Tuning a minibinder against SsrA-binding protein

The target is bacterial SsrA-binding protein: MTRETTARNRKAWHDYEVLESLEVGIVLAGSEIKSIRDGRVYLTGSYAQFDDEGELWAIQMHVGEYPQARDNHDPHRPRKLLAHRRELLRLRRRVEEKGLTLIPLDVHFSRGRAKILLGLCRGKRQHDRREDMAKRDDERRMQAVMKSRRN

The starting design is an 89-residue minibinder: DEENLELLKEVYKKFVEEYGEEEVNKFIPKDYDKLSEKELAIKIANFFMQKDINLKEFLDKYGFSEEEKEKLRKILEKYMGKILLDFLN

Co-folded model of the target and the binder:
Amino acid sequence: MTRETTARNRKAWHDYEVLESLEVGIVLAGSEIKSIRDGRVYLTGSYAQFDDEGELWAIQMHVGEYPQARDNHDPHRPRKLLAHRRELLRLRRRVEEKGLTLIPLDVHFSRGRAKILLGLCRGKRQHDRREDMAKRDDERRMQAVMKSRRN
Amino acid sequence: DEENLELLKEVYKKFVEEYGEEEVNKFIPKDYDKLSEKELAIKIANFFMQKDINLKEFLDKYGFSEEEKEKLRKILEKYMGKILLDFLN
């Protein structure tokens, strides 16, 4: 059993109390898996949200460009997270509780597949205006992805 | 259960010994003895993470037996997950 961590969200432990966690998969585009394997992933400020259809998305998760790719990905694009339906339903009910949010705690590889350790977290500190602005921008990006999916 | 809860309370007492009650109580409430096993385990795990405390080194420093260390790891794993224990080490 080997787990190879490529990024950790250490700031999350200072900003939040982590109440529980769940390992989830992540849908990657093009060269993103190579970027993650190279450690070009940054989790600070990222979070996860459910869309209207009940799918879970990582928001503001930065995956750096891969230098050799012709058509690079948007480093900040929302990325779909994969878990069993029962786990997604459980998490959705939990995040409906006031003050709870889903935070990517790490990115690691398990049996050759990229995985996210997702934490169910409660905030500890006063509101961060910069974080709020970033979250609003990422929500607009998520909604655009959702619209393109429906086309 | 009661045995697990008492082990968690012993860890709390060592946090107080190391950091002082005032500092510990910023993270773990004074009425910690009324918390469930789950609630206290969560608070303890988060304190380790918040202070960047190495679990093994801390338990060695305060003389916890190998049986107590393994039991504590299992309790924390039960509520916080195996992957989160990697952050503690």

The site combines a target helix bearing W13 with strand residues including E17, V18, L19, S21 and L117. The binder meets it with helices 3, 5 and 6. All structures and outcomes here come from a predictive model rather than from experiments. Each candidate is built on and compared with the baseline, the best design so far.

The first candidate combines K82H, L84M and F87Y in helix 6. K82 has no stable target contact, L84 rests against the target's W13, S21 and L117, and F87 against R8 and W13. Predicted affinity is essentially unchanged, so the baseline stays. Neither H82 nor M84 holds a contact and Y87 only grazes R8, which leaves the tie unexplained.

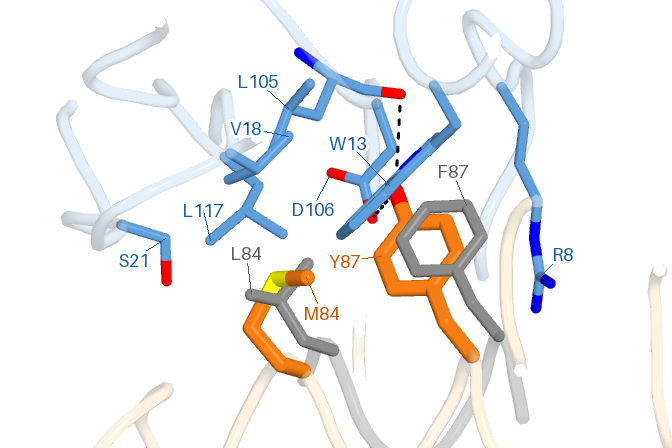
F87Y and L84M, with old side chains in gray, new ones in orange, and target residues including R8, W13 and L117 in blue. Each close-up shows one of several predicted models, with close polar atoms joined by dashes; only those that persist from model to model count as bonds in the text.

N46V replaces a helix 3 asparagine that lies against the target's E17 and hydrogen bonds to the backbone of V18. Predicted affinity decreases sharply. The model cannot place the binder reliably, perhaps because valine's side chain cannot make that hydrogen bond.

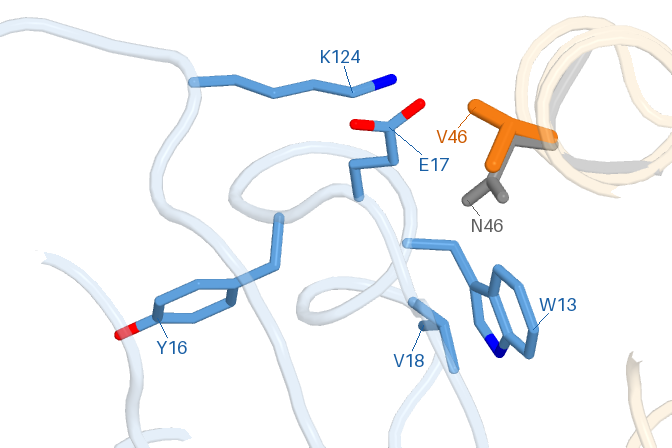
N46V overlaid on the baseline pose, near target E17 and V18.

In helix 5, M80R changes a methionine that touches the target's V18 and hydrogen bonds to S21 through its own backbone. This is a far poorer predicted binder, with no dependable pose. A charge is probably costly to bury beside V18.

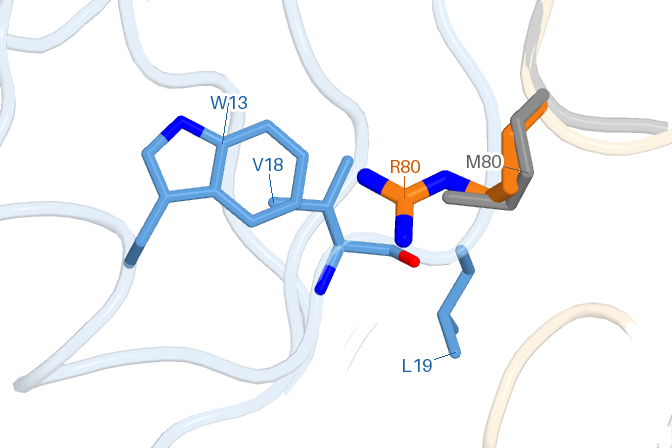
M80R overlaid on the baseline pose, near target W13, V18 and L19.

N46R puts arginine in place of the asparagine that meets the target's E17 and V18 backbone. The mutation is computed to be strongly unfavorable, and the binder's placement becomes uncertain. Arginine could in principle pair with E17, but is probably too long to reproduce the backbone bond.

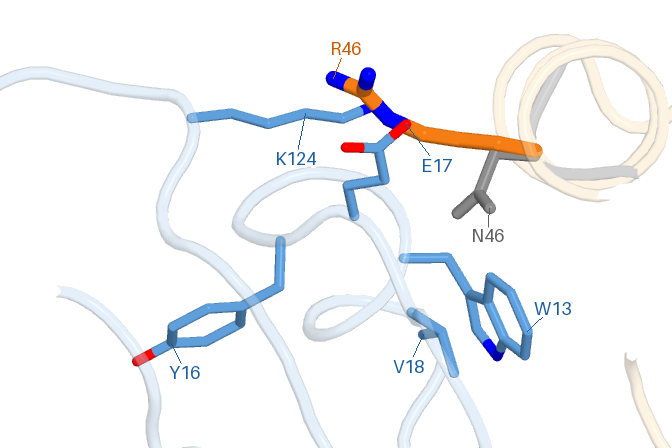
N46R overlaid on the baseline pose, near target E17 and V18.

I42S shrinks a helix 3 side chain nestled against the target's E17 and L19. By the model, this candidate is less likely to bind. No clear pose emerges, plausibly because serine offers little nonpolar surface to cover L19.

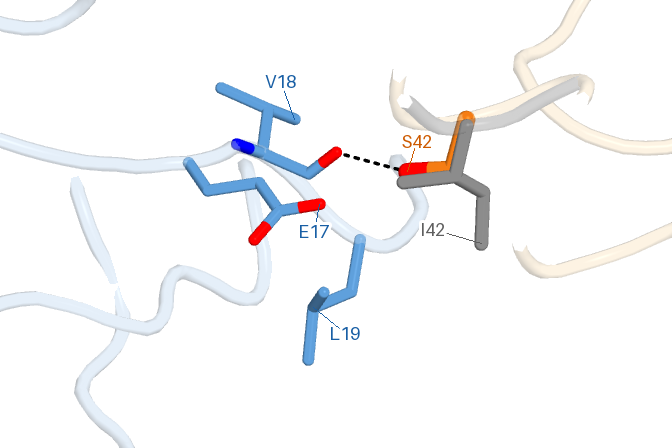
I42S beside target E17, V18 and L19.

N46Y brings an aromatic ring to where asparagine contacts the target's E17 and bonds to the V18 backbone. Predicted affinity falls steeply, leaving no trustworthy pose. Tyrosine can hydrogen bond, but its hydroxyl likely sits too far out to stand in for the compact amide.

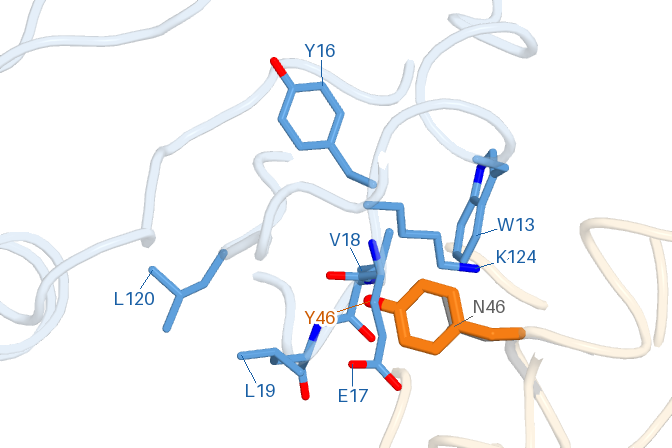
N46Y overlaid on the baseline pose, near target Y16, E17 and V18.

The next candidate carries I42K, D86E and F87W. I42 touches the target's E17 and L19, D86 forms a salt bridge with R3, and F87 leans on R8 and W13. The result is a poorer predicted binder without a settled pose. Losing isoleucine may hurt, as it does in I42S, but the mutations cannot be separated.

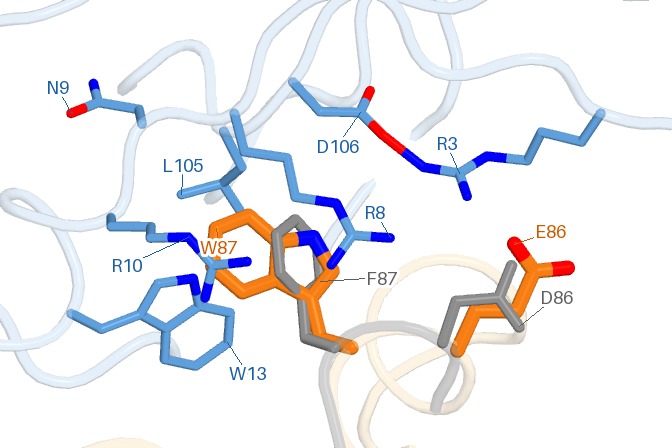
F87W and D86E overlaid on the baseline pose, near target R3, R8 and W13.

M80W enlarges the residue that sits on the target's V18 and bonds through its backbone to S21. Predicted affinity increases, and M80W enters the baseline. Tryptophan contacts both W13 and V18 and hydrogen bonds to the V18 backbone, while the binder's L84 trades L117 for V18 and E20. A broad nonpolar ring with an NH donor seems to suit this hydrophobic patch and its accessible backbone.

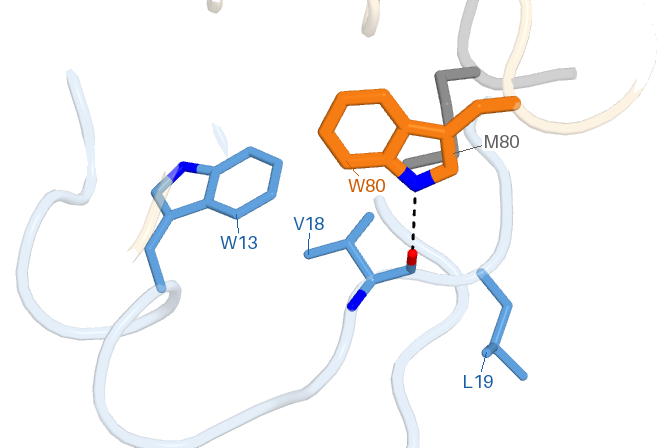
M80W beside target W13, V18 and L19.

M49N, I83D and F87L come together. In this baseline, M49 of helix 3 touches the target's W13, I83 touches L117, and F87 touches both. The set is computed to be highly unfavorable. N49 and L87 still reach W13 and D83 still reaches L117, so the contacts alone explain little. Polar side chains may be poor partners for these nonpolar surfaces.

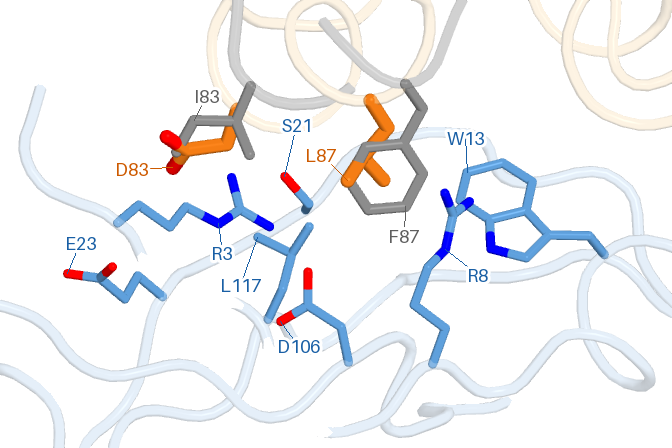
F87L and I83D among target residues including W13, E23 and L117.

M49G removes a side chain that lies against the target's W13. The model finds binding much less likely. Glycine hardly reaches the ring. The binder's Q50 exchanges its bond to K124 for contacts with W13 and H14, and its D52 gains a salt bridge to R8, but these apparently cannot replace the packing. Glycine may also loosen the helix.

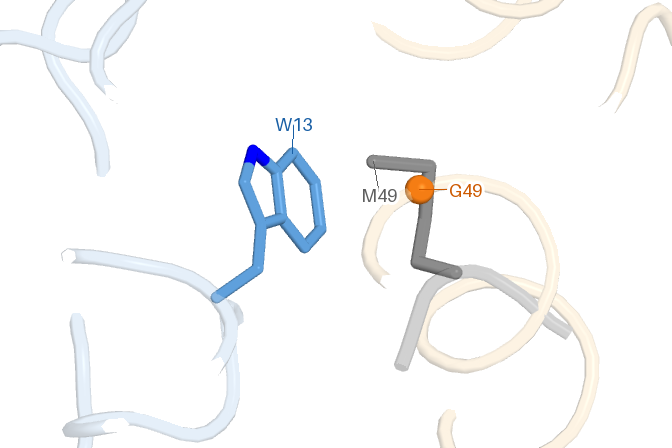
M49G beside target W13.

Another candidate combines I42N, N46L and W80I. I42 covers the target's E17 and L19, N46 touches E17, W80 touches W13 and V18, and the latter two both bond to the V18 backbone. Predicted affinity decreases greatly, and the model finds no convincing arrangement. Neither leucine nor isoleucine can supply those side-chain hydrogen bonds, which probably contributes.

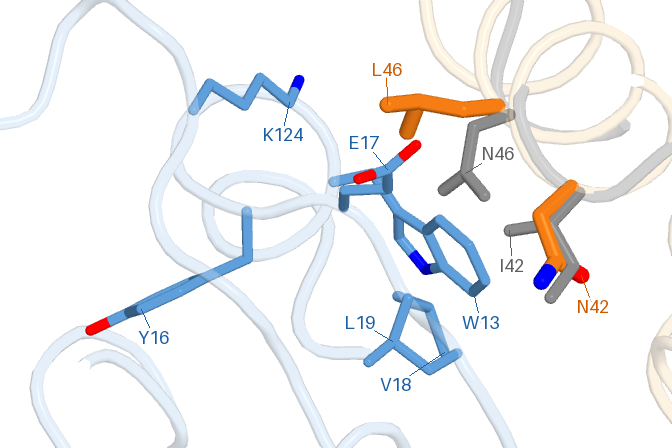
N46L and I42N overlaid on the baseline pose, near target E17, V18 and L19.

I42L, L84R and F87L follow. I42 meets the target's E17 and L19, L84 sits among W13, V18, E20 and S21, and F87 meets W13 and L117. This is a much poorer predicted binder, with an unresolved pose. Burying a charge at 84 is a plausible cause, though it is not tested alone.

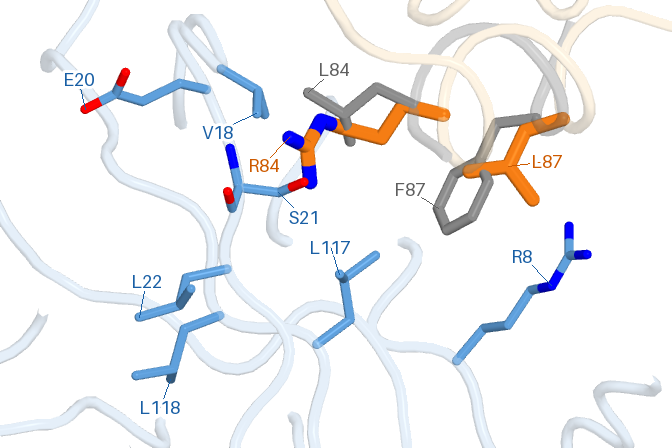
L84R and F87L overlaid on the baseline pose, near target V18, S21 and L117.

K43L, I83R and F87H alter a helix 3 lysine paired with the target's E17, an isoleucine on L117, and a phenylalanine on W13 and L117. Together they are computed to be very unfavorable. The binder has no reliable placement, which could reflect loss of the salt bridge, poorer nonpolar packing or both.

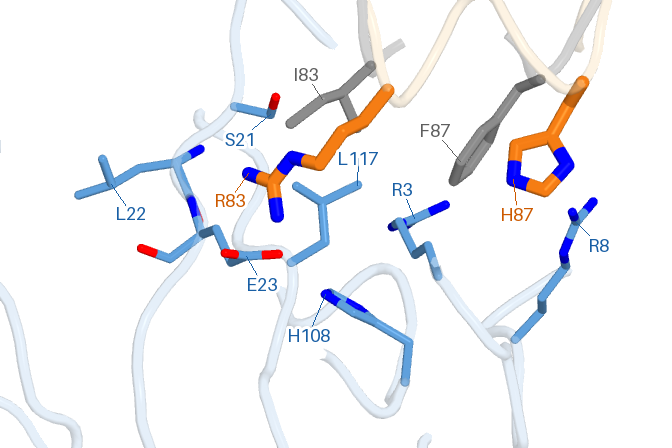
I83R and F87H overlaid on the baseline pose, near target R3, E23 and L117.

F87R by itself replaces the ring resting on the target's W13 and L117. It gives a better predicted binder and joins M80W in the baseline. Arginine forms a salt bridge with the target's D106. That pairing seems to outweigh both the nearby positive charge of R3 and a lost hydrogen bond from the binder's Q50 to K124.

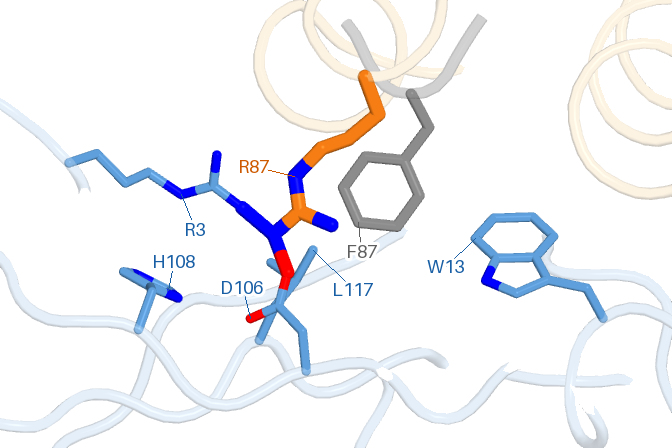
F87R among target residues including R3, D106 and H108.

Next come F27I, A45L and W80M. F27 in helix 2 only brushes the target's K124, A45 in helix 3 has no lasting contact, and W80 touches W13 and bonds to the V18 backbone. Predicted affinity rises, and all three mutations enter the baseline. I27 holds no contact, L45 reaches W13, and the restored M80 lies on V18 and L19 with its backbone bonded to S21. The binder's N46 also gains contact with W13, Q50 settles against H14, and D52 pairs with R10. Fuller coverage of W13 by helix 3 may explain the gain, but no single mutation can take the credit.

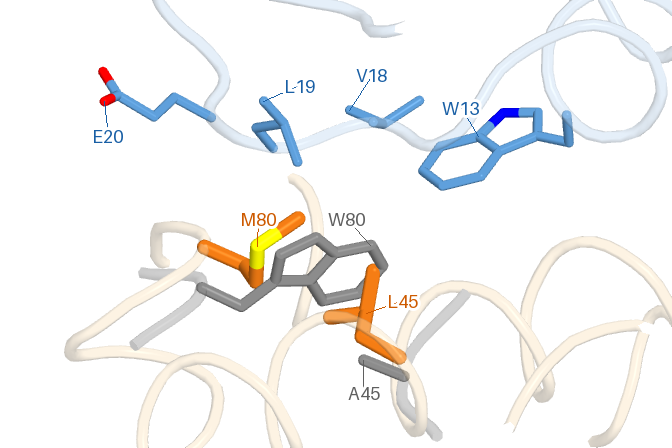
W80M and A45L beside target W13, V18, L19 and E20.

I42V, L84R and R87Y form another candidate. I42 contacts the target's E17 and L19, L84 contacts W13, S21 and L117, and R87 now hydrogen bonds to T5 and H108 while pairing with D106. By the model, binding is far less likely. The pose shifts: V42 only skims the strand, R84 has no stable partner, and Y87 lies against R8. Lost packing and lost polar bonds may both matter.

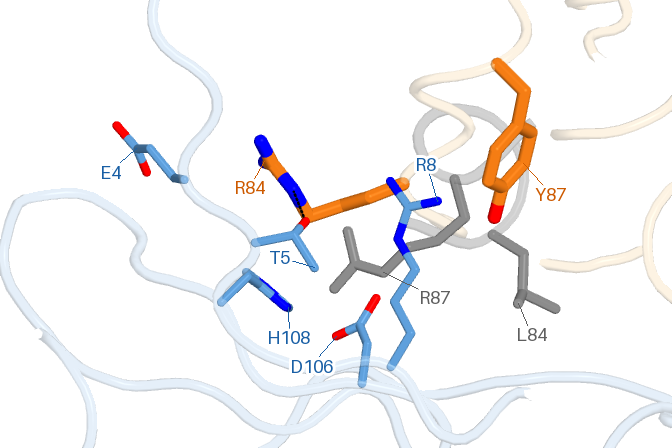
L84R and R87Y near target T5, R8, D106 and H108, with the baseline binder overlaid on the new pose.

K43R keeps the positive charge of the lysine paired with the target's E17. Predicted affinity decreases. Arginine retains the salt bridge and also presses against E17, while the binder's Q50 gains a bond to the W13 backbone, so the contacts do not account for the decline.

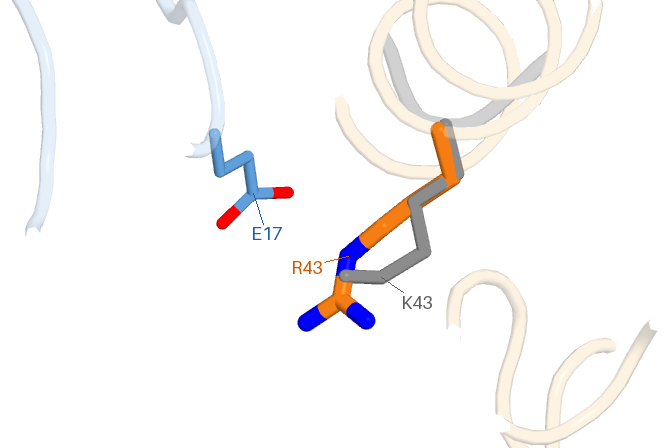
K43R beside target E17.

The best design carries F27I, A45L and F87R, with position 80 back at methionine, and is a far better predicted binder than the start: DEENLELLKEVYKKFVEEYGEEEVNKIIPKDYDKLSEKELAIKILNFFMQKDINLKEFLDKYGFSEEEKEKLRKILEKYMGKILLDRLN

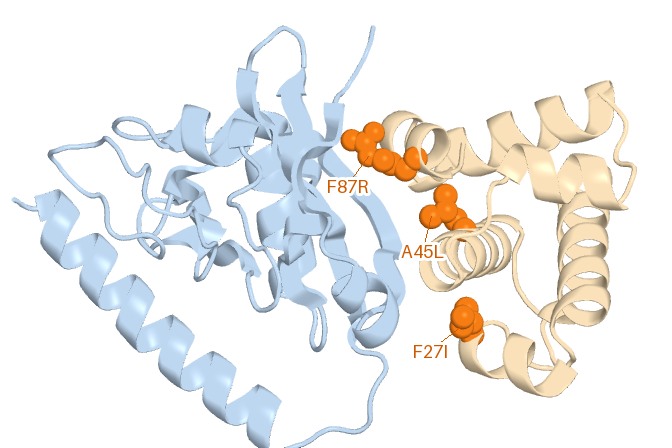
The final complex, with the target in pale blue, the binder in pale orange, and side chains that differ from the start as orange spheres.

Against this target, the predictions favor nonpolar cover for W13, V18, L19 and L117. In the best design, the binder's L45, M49 and L84 gather around W13, I42 covers L19, and I83 and L84 meet L117. Position 80, over V18, suits a large uncharged residue. Tryptophan is favored as a lone mutation, while methionine serves in the best combination.

The favored polar contacts are specific: asparagine at binder position 46 for the target's V18 backbone, lysine at 43 for E17, and arginine at 87 for D106, T5 and H108. The binder's Q50 and D52 add bonds to K124 and R10.

The predictions argue most clearly against replacing N46, stripping the side chain from 49, or placing serine at 42 or arginine at 43 or 80. Charges at 83 and 84 also look best avoided, though that evidence comes only from combined mutations.